Shaping a Minibinder Against a Polyketide Cyclase

An arginine on one helix of a polyketide cyclase from Microbacteriaceae offered a binder both a positive charge and a long hydrocarbon stem. It marked one edge of a largely polar site formed by helices, loops and strands. A 94-residue minibinder was mutated against this site, and each variant was compared with the template, the best design up to that point. All structures and binding effects described here were computed, not measured.

The target sequence: MASAKALIVIRKPVSEVFEYTASAENGPAFIPNLNENTNITPEKAGVDQTFDWRFNMAGADLRGKAEGIAFDVDKKVTLRLTGDVNATWDYTFEDLGDGTTRITTEILYEIEPTVLQKVVNAALLDRINQNTIEQMFDNLKLILESDD

The starting binder: SEIEEIAKKLEELFDLYDKADLEGKRELLEKIQPKISEFLAFLKIIKELKEEGEEDTEEIDKMYEIFREKNKKYLKLRGRLYEAQEEKEKEENN

A model of the two together, with the target as the first chain:
Amino acid sequence: MASAKALIVIRKPVSEVFEYTASAENGPAFIPNLNENTNITPEKAGVDQTFDWRFNMAGADLRGKAEGIAFDVDKKVTLRLTGDVNATWDYTFEDLGDGTTRITTEILYEIEPTVLQKVVNAALLDRINQNTIEQMFDNLKLILESDD
Amino acid sequence: SEIEEIAKKLEELFDLYDKADLEGKRELLEKIQPKISEFLAFLKIIKELKEEGEEDTEEIDKMYEIFREKNKKYLKLRGRLYEAQEEKEKEENN
Repeated sequence: MASAKALIVIRKPVSEVFEYTASAENGPAFIPNLNENTNITPEKAGVDQTFDWRFNMAGADLRGKAEGIAFDVDKKVTLRLTGDVNATWDYTFEDLGDGTTRITTEILYEIEPTVLQKVVNAALLDRINQNTIEQMFDNLKLILESDD
Repeated sequence: SEIEEIAKKLEELFDLYDKADLEGKRELLEKIQPKISEFLAFLKIIKELKEEGEEDTEEIDKMYEIFREKNKKYLKLRGRLYEAQEEKEKEENN
């Protein structure tokens, strides 16, 4: 069991940060190496929403399913991932006021042994994954704080 | 340097992106993104190792900023692609 954790402050209202982050359609936009989320059903995010994911982890093309297991509007989203990676992916949101949000993620994961044989630099994988999650939040901030 | 050549290679991929149709653009983004993300992660790991060894990190920090700018460009192009796809869907549904 490994983990990745990150935290960032985004200068946008909590409802906007929550809605963008919780939409499975947006995942590939801000999560590095997430190539697609498909078969998203039902369309609206929530508990029991499911989708298929495809991810490149250190050279390995990984696939699996996700299911919403917790959904507290403007406060929390939790997904259960199964497949080549088994994980609990958590986001928590805190309204800091003045149109500012703190978002925290914690991801607890296990990689199937046969998948570990496919990855490049497996000895560094935990550091790579931690840095990827930090990049994810940097991307999210850049996207959400850009002007339209 | 080799890092400067990698950055030039990424600019060439961005140029190909401008010319591609929607399917080609999506495929190019799938090639561009992991190159940037993996290199940024490696630079951070190298920085951490240098800090553990009490070594200077100035050169690594400069390289990181170069690739962070490439990442910003990637994010903008991806955003424009999704906007174009949404506009196409609206026109087809009308």

The binder met the target through its second and third helices. On helix 2, Glu30 and Glu52 formed salt bridges with target Arg54 and Arg127, respectively, and the residues between them lay along the Pro32 loop and the Arg127 helix of the target. Helix 3 reached target Asn139, Leu142, Pro28 and Ala29.

In the first trial, the Q33S and A41F variant was predicted to associate far less readily than the template. Binder Gln33 had rested on target Pro32 and hydrogen-bonded to the backbone of target Asn33, while binder Ala41 only grazed target Asn131 and Gln135. The variant found no reliable pose, so neither mutation could be singled out.

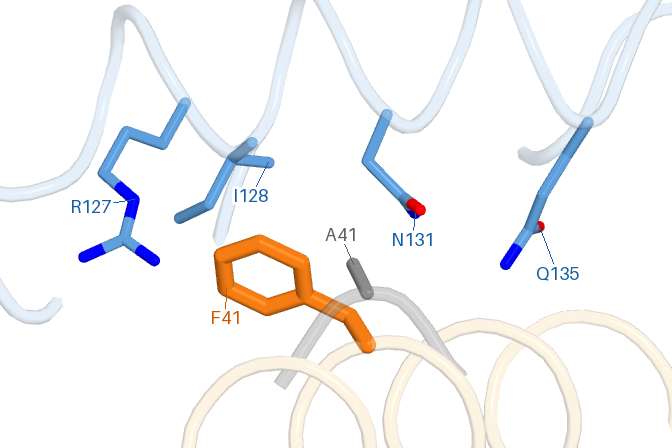
A41F near target Arg127, Ile128, Asn131 and Gln135, with the old side chain gray, the new one orange and target residues blue. Throughout, dashed lines are the polar contacts of just the one model drawn; the text counts only contacts that most of the models share.

Q33S with G79V was likely a large setback. The shorter Ser33 lost its hold on the target loop, and Val79 on helix 3 merely brushed target Ile143. Binder Ser37 traded its hydrogen bonds to target Gln135 for contacts with Pro32 and Asn139, suggesting that helix 2 had shifted.

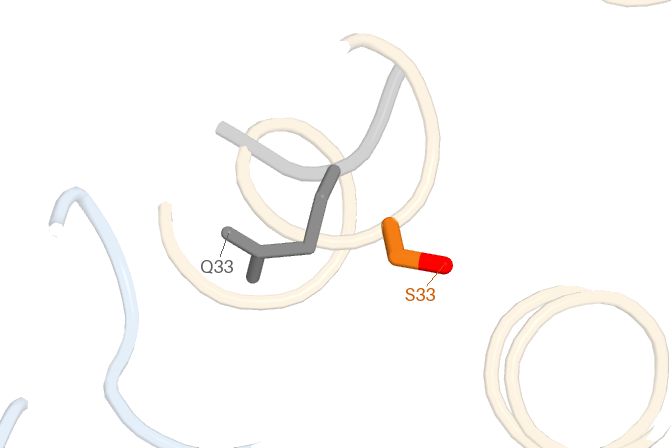
Q33S, with the old binder laid onto the new pose and no target residue close enough to draw.

Engineered into the template, A41F and Y82I preserved predicted binding. Phe41 lay against target Arg127, Ile128 and Asn131, but binder Lys44 and Ile45 lost packing there. Ile82 reached target Ala29, where tyrosine had made no lasting contact. The exchange brought no net gain, and the template stayed.

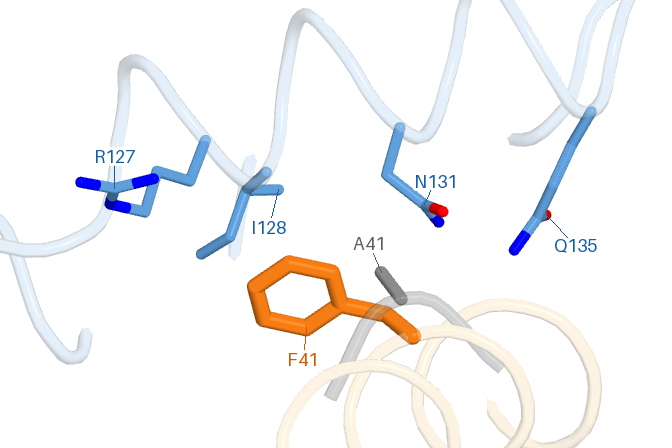
A41F beside target Arg127, Ile128, Asn131 and Gln135.

For the Q33N and Q85Y variant, computed binding was much weaker, with no credible pose. Asparagine kept the amide of binder Gln33 on a shorter stem, perhaps misplacing it against the target loop. Binder Gln85 had been out of contact, but an effect of its replacement could not be excluded.

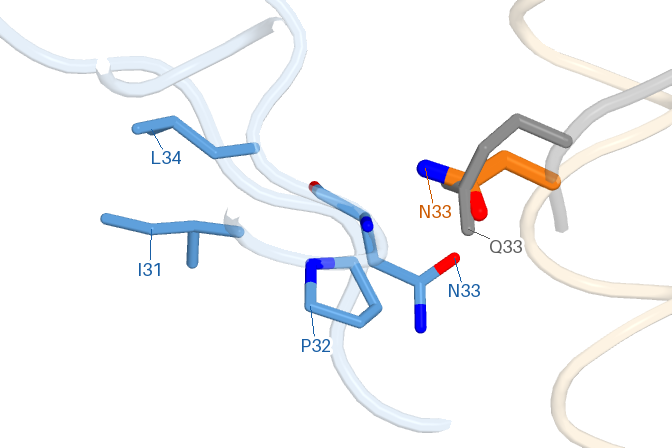
Q33N beside target Ile31, Pro32, Asn33 and Leu34.

The variant carrying Q33S, P34A and A41F was expected to associate less readily. Ser33 again lost the loop, and Ala34, like the proline before it, only skimmed target Asn33. Phe41 met target Ile128 and Asn131, while binder Leu40 slipped off target Gln135. Only P34A distinguished this trial from the first, so it apparently softened the loss.

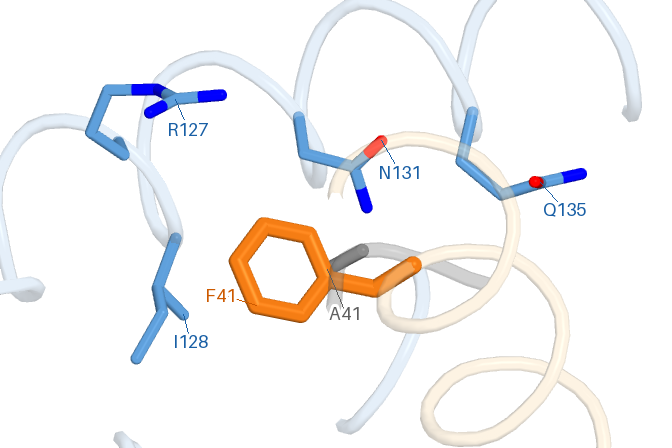
A41F among target Arg127, Ile128, Asn131 and Gln135.

P34L with S37N was a probable setback. Leu34 gained packing on target Asn56, but Asn37 bonded to target Asn33 in place of the hydrogen bonds Ser37 had made to target Gln135. A small hydroxyl may have suited the space between loop and helix better than an amide.

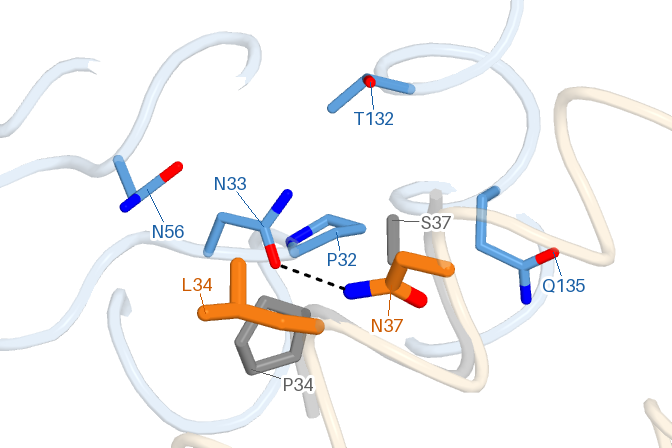
S37N and P34L with target Pro32, Asn33, Asn56, Thr132 and Gln135.

Introducing S37T, I45R and Y82W greatly loosened modelled binding and left no dependable pose. Threonine added a branch at the serine bonded to target Gln135, and tryptophan enlarged a residue that had been out of contact. Arg45 put a positive charge where isoleucine had packed on target Arg127 and Ile128, making repulsion one plausible cause.

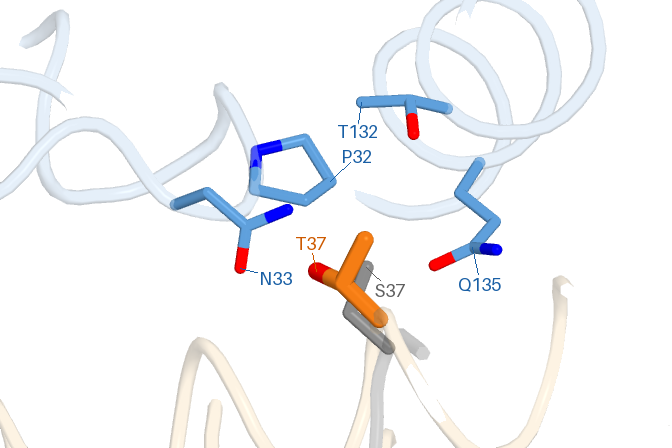
S37T laid onto the earlier design's pose, near target Pro32, Asn33, Thr132 and Gln135.

With E52S and L75E, predicted binding was far weaker, and the complex again failed to settle. Serine could not keep the salt bridge from binder Glu52 to target Arg127. Glutamate brought charge to where binder Leu75 had nestled against target Asn139 and Leu142, and burying an unpaired charge is generally costly.

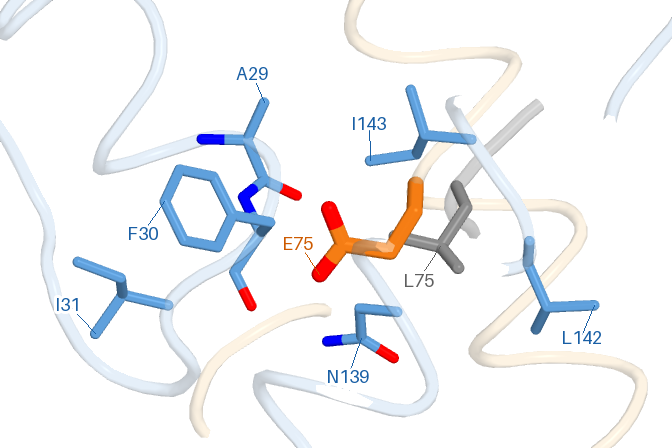
L75E laid onto the earlier design's pose, near target Ala29, Phe30, Ile31, Asn139, Leu142 and Ile143.

The L49N and Y82I variant was predicted to associate more readily and became the template. Asn49, like the leucine, hardly touched target Arg127. Ile82 packed on target Ala29, and binder Arg78 gained a hydrogen bond to the backbone of target Asn35, although binder Arg26 drew near the like-charged target Arg54. The same changes had accompanied Y82I in the third trial without a net gain, so either A41F had offset them or L49N helped here.

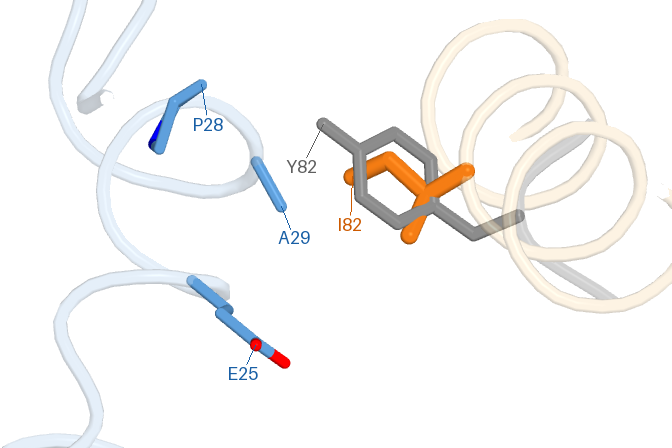
Y82I beside target Glu25, Pro28 and Ala29.

Q33S, A41F and G79V together were likely a severe setback. Phe41 spread over target Arg127, Ile128 and Asn131, and Val79 packed on target Ile143. However, Ser33 lost the loop, and binder Ser37 and Leu40 lost contacts with target Gln135. The added bulk may have propped the binder away from the center of the site.

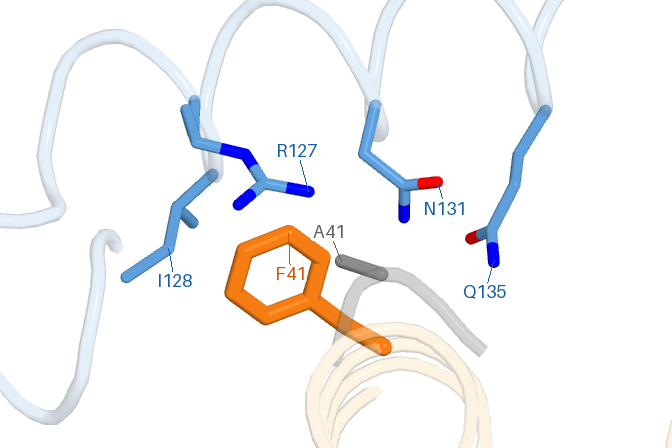
A41F against target Arg127, Ile128, Asn131 and Gln135.

Built into the template, K44N, N71Y and R78S sharply loosened predicted binding. Asn44 hydrogen-bonded to target Asn131, and Tyr71 kept the bond to target Asn139 while adding packing. Ser78, though, made no lasting contact, whereas arginine had bonded to the backbone of target Pro28 and Asn35. That loss was the likeliest explanation.

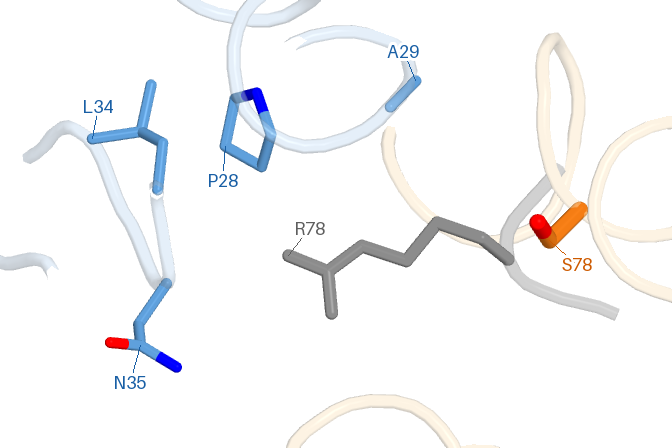
R78S near target Pro28, Ala29, Leu34 and Asn35.

The computed binding of the F42T and E86R variant was weaker. Arg86 replaced an unfavorable approach to target Glu25 with a hydrogen bond to target Asn26. Thr42 gave up the packing of phenylalanine on target Leu124, a nonpolar contact that probably mattered more.

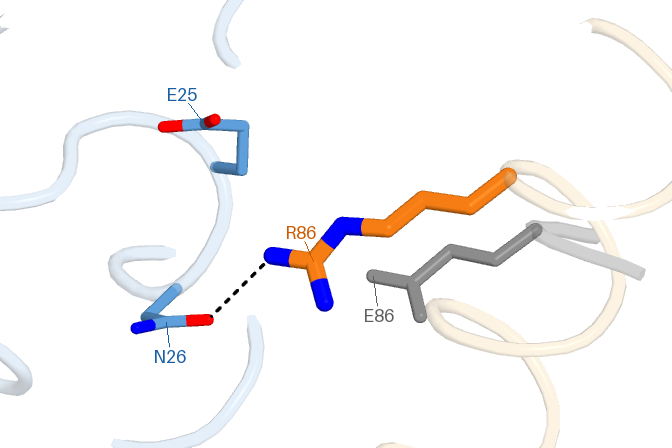
E86R beside target Glu25 and Asn26.

The E30S and Q33D variant was expected to associate far less readily, and it had no convincing pose. Serine removed the packing of binder Glu30 on target Asn35 and its salt bridge to target Arg54. Aspartate set a short, charged group where glutamine had lain on target Pro32. Either could have unseated this end of helix 2.

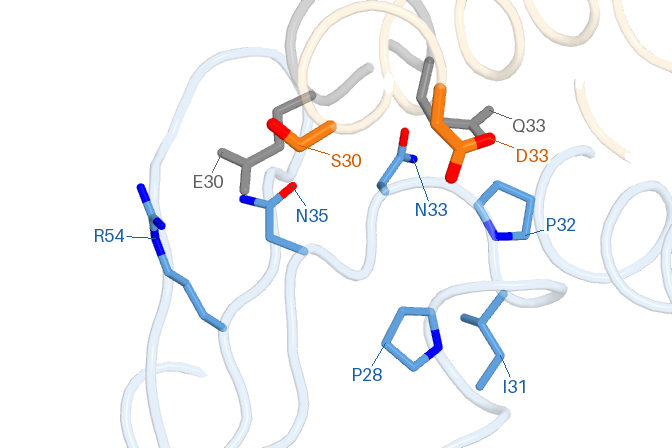
Q33D and E30S with target Pro28, Ile31, Pro32, Asn33, Asn35 and Arg54.

The combination of E11D, Q33S and L81F was likely an improvement, and it became the template. Positions 11 and 81 stayed clear of the target, but Ser33 now hydrogen-bonded to both backbone and side chain of target Asn33. Binder Ser37 turned its side chain from target Gln135 to that same asparagine, Arg78 added a bond to the backbone of target Leu34, and Ile82 reached target Pro28. Every earlier Q33S variant had carried A41F or G79V, so serine may have needed the close approach that small residues there allowed.

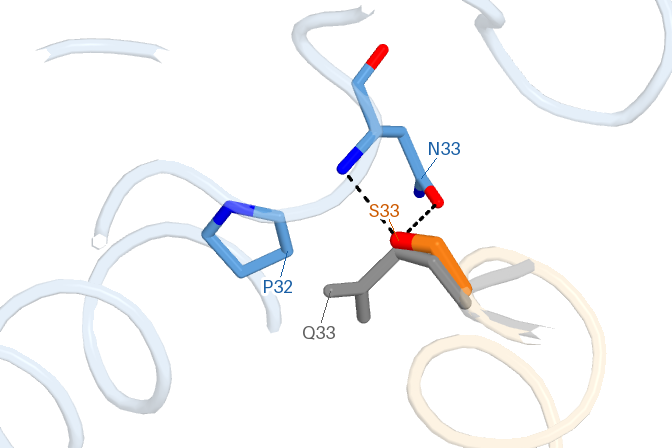
Q33S beside target Pro32 and Asn33.

Adding P34A, A41F and E89K preserved modelled binding, and the template was retained. The backbone of Ala34 bonded to target Asn33, Phe41 covered target Leu124, Arg127 and Ile128, and Lys89 stayed out of contact. Against these gains, binder Ile45 left target Arg127, and the backbone of binder Ser37 lost target Gln135.

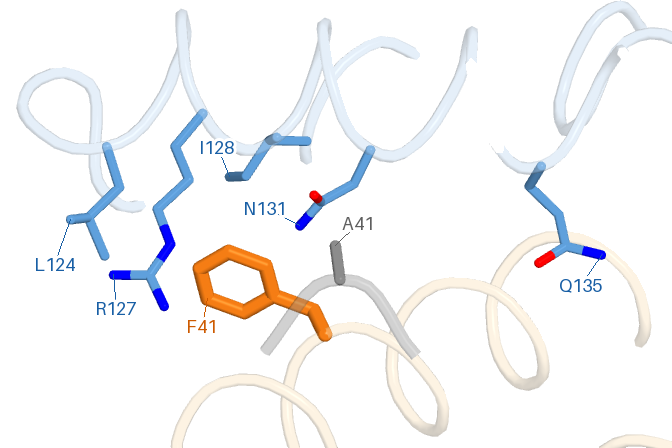
A41F with target Leu124, Arg127, Ile128, Asn131 and Gln135.

For A41F, E86K and K88Y, predicted binding was on par with the template, which again stayed. Lys86 formed a salt bridge with target Glu25, and Tyr88 made no lasting contact. Phe41 took over packing on target Arg127 and Asn131 from binder Ile45 and Lys44, apparently replacing contacts more than adding them.

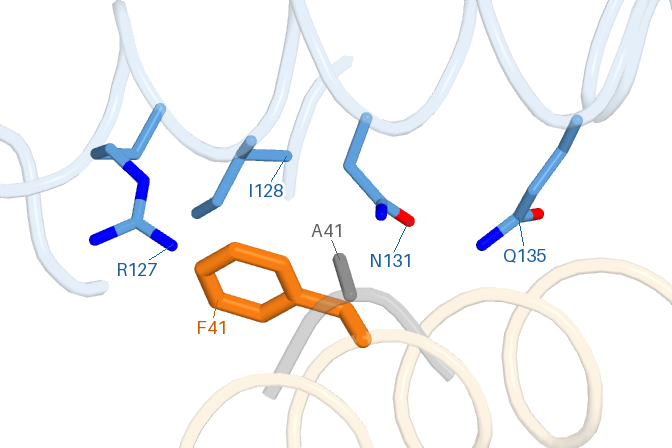
A41F next to target Arg127, Ile128, Asn131 and Gln135.

The L40D, A41V and R78K variant was computed to associate less readily. Asp40 exchanged packing on target Gln135 for a hydrogen bond to target Asn131, where Val41 packed as alanine had. Lys78 still lay on target Pro28 but lost the backbone bonds to Pro28, Leu34 and Asn35. Its amine probably could not span carbonyls as the broad guanidinium of arginine did.

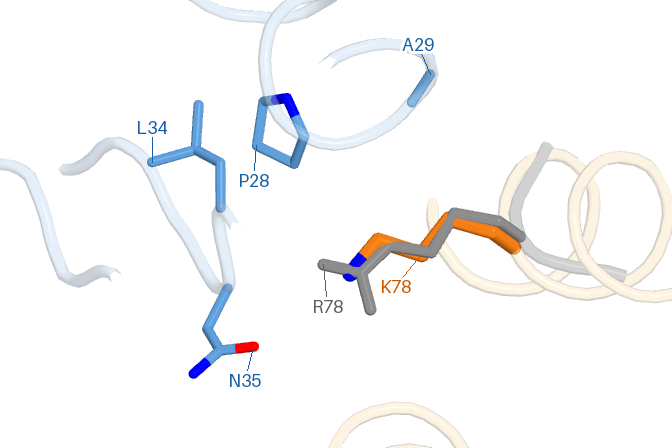
R78K near target Pro28, Ala29, Leu34 and Asn35.

E38K, K44R and E48R were a probable setback. Lys38 lost a faint contact with the target around Asn56. Arg44 bonded to target Asn131 and Gln135 and moved its salt bridge from target Glu134 to Asp138, while Arg48 paired with Glu134. Target Arg127 thereby lost its acidic partner, binder Glu48, and binder Ser37 lost its backbone bond to target Gln135. These losses may have outweighed the new bonds.

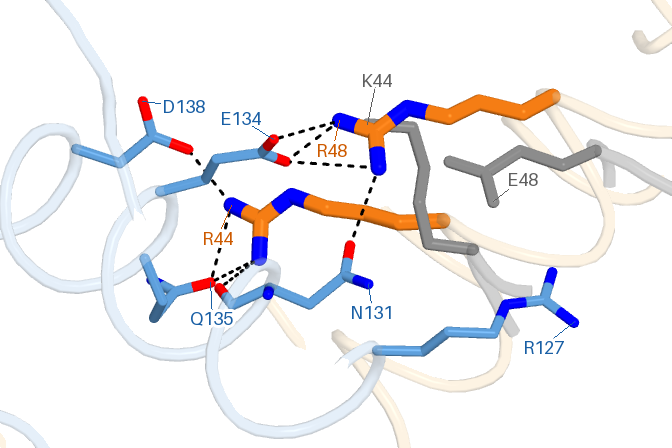
K44R and E48R with target Arg127, Asn131, Glu134, Gln135 and Asp138.

The best design came from the fourteenth trial and carried E11D, Q33S, L49N, L81F and Y82I. Its interface was modelled with confidence, and its predicted binding was far better than that of the starting binder.

The final sequence: SEIEEIAKKLDELFDLYDKADLEGKRELLEKISPKISEFLAFLKIIKENKEEGEEDTEEIDKMYEIFREKNKKYLKLRGRFIEAQEEKEKEENN

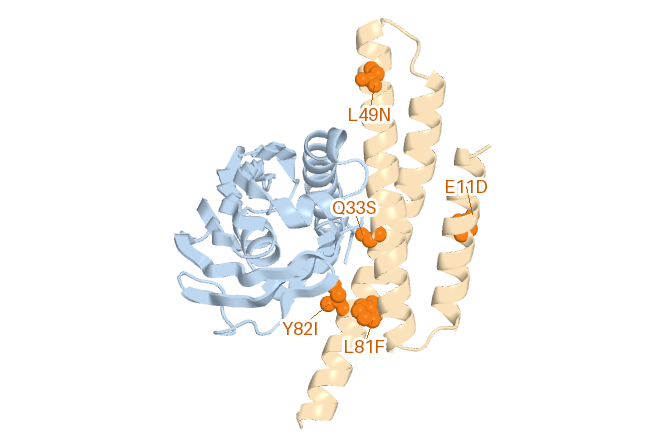
The final complex, with the target pale blue, the binder pale orange and side chains that differ from the start as orange spheres.

The predictions favored a binder with small hydroxyls at positions 33 and 37, facing target Asn33, and an arginine at 78 to engage the backbone of target Pro28, Leu34 and Asn35. They favored nonpolar side chains at 82 for target Pro28 and Ala29, at 75 for Leu142, at 40 for Gln135 and at 45 for Arg127. Acids at binder positions 30 and 48 complemented target Arg54 and Arg127, while binder Lys44 paired with target Glu134 and binder Asn71 bonded to target Asn139.

Although the mutations were never tested singly, the predictions argued against shortening binder Arg78, charging the nonpolar positions or removing those acids. Bulk at 79 appeared only in much poorer variants, and phenylalanine at 41 at best broke even. Overall, they favored a close fit against the target loop and its neighboring helix over larger side chains that displaced existing contacts.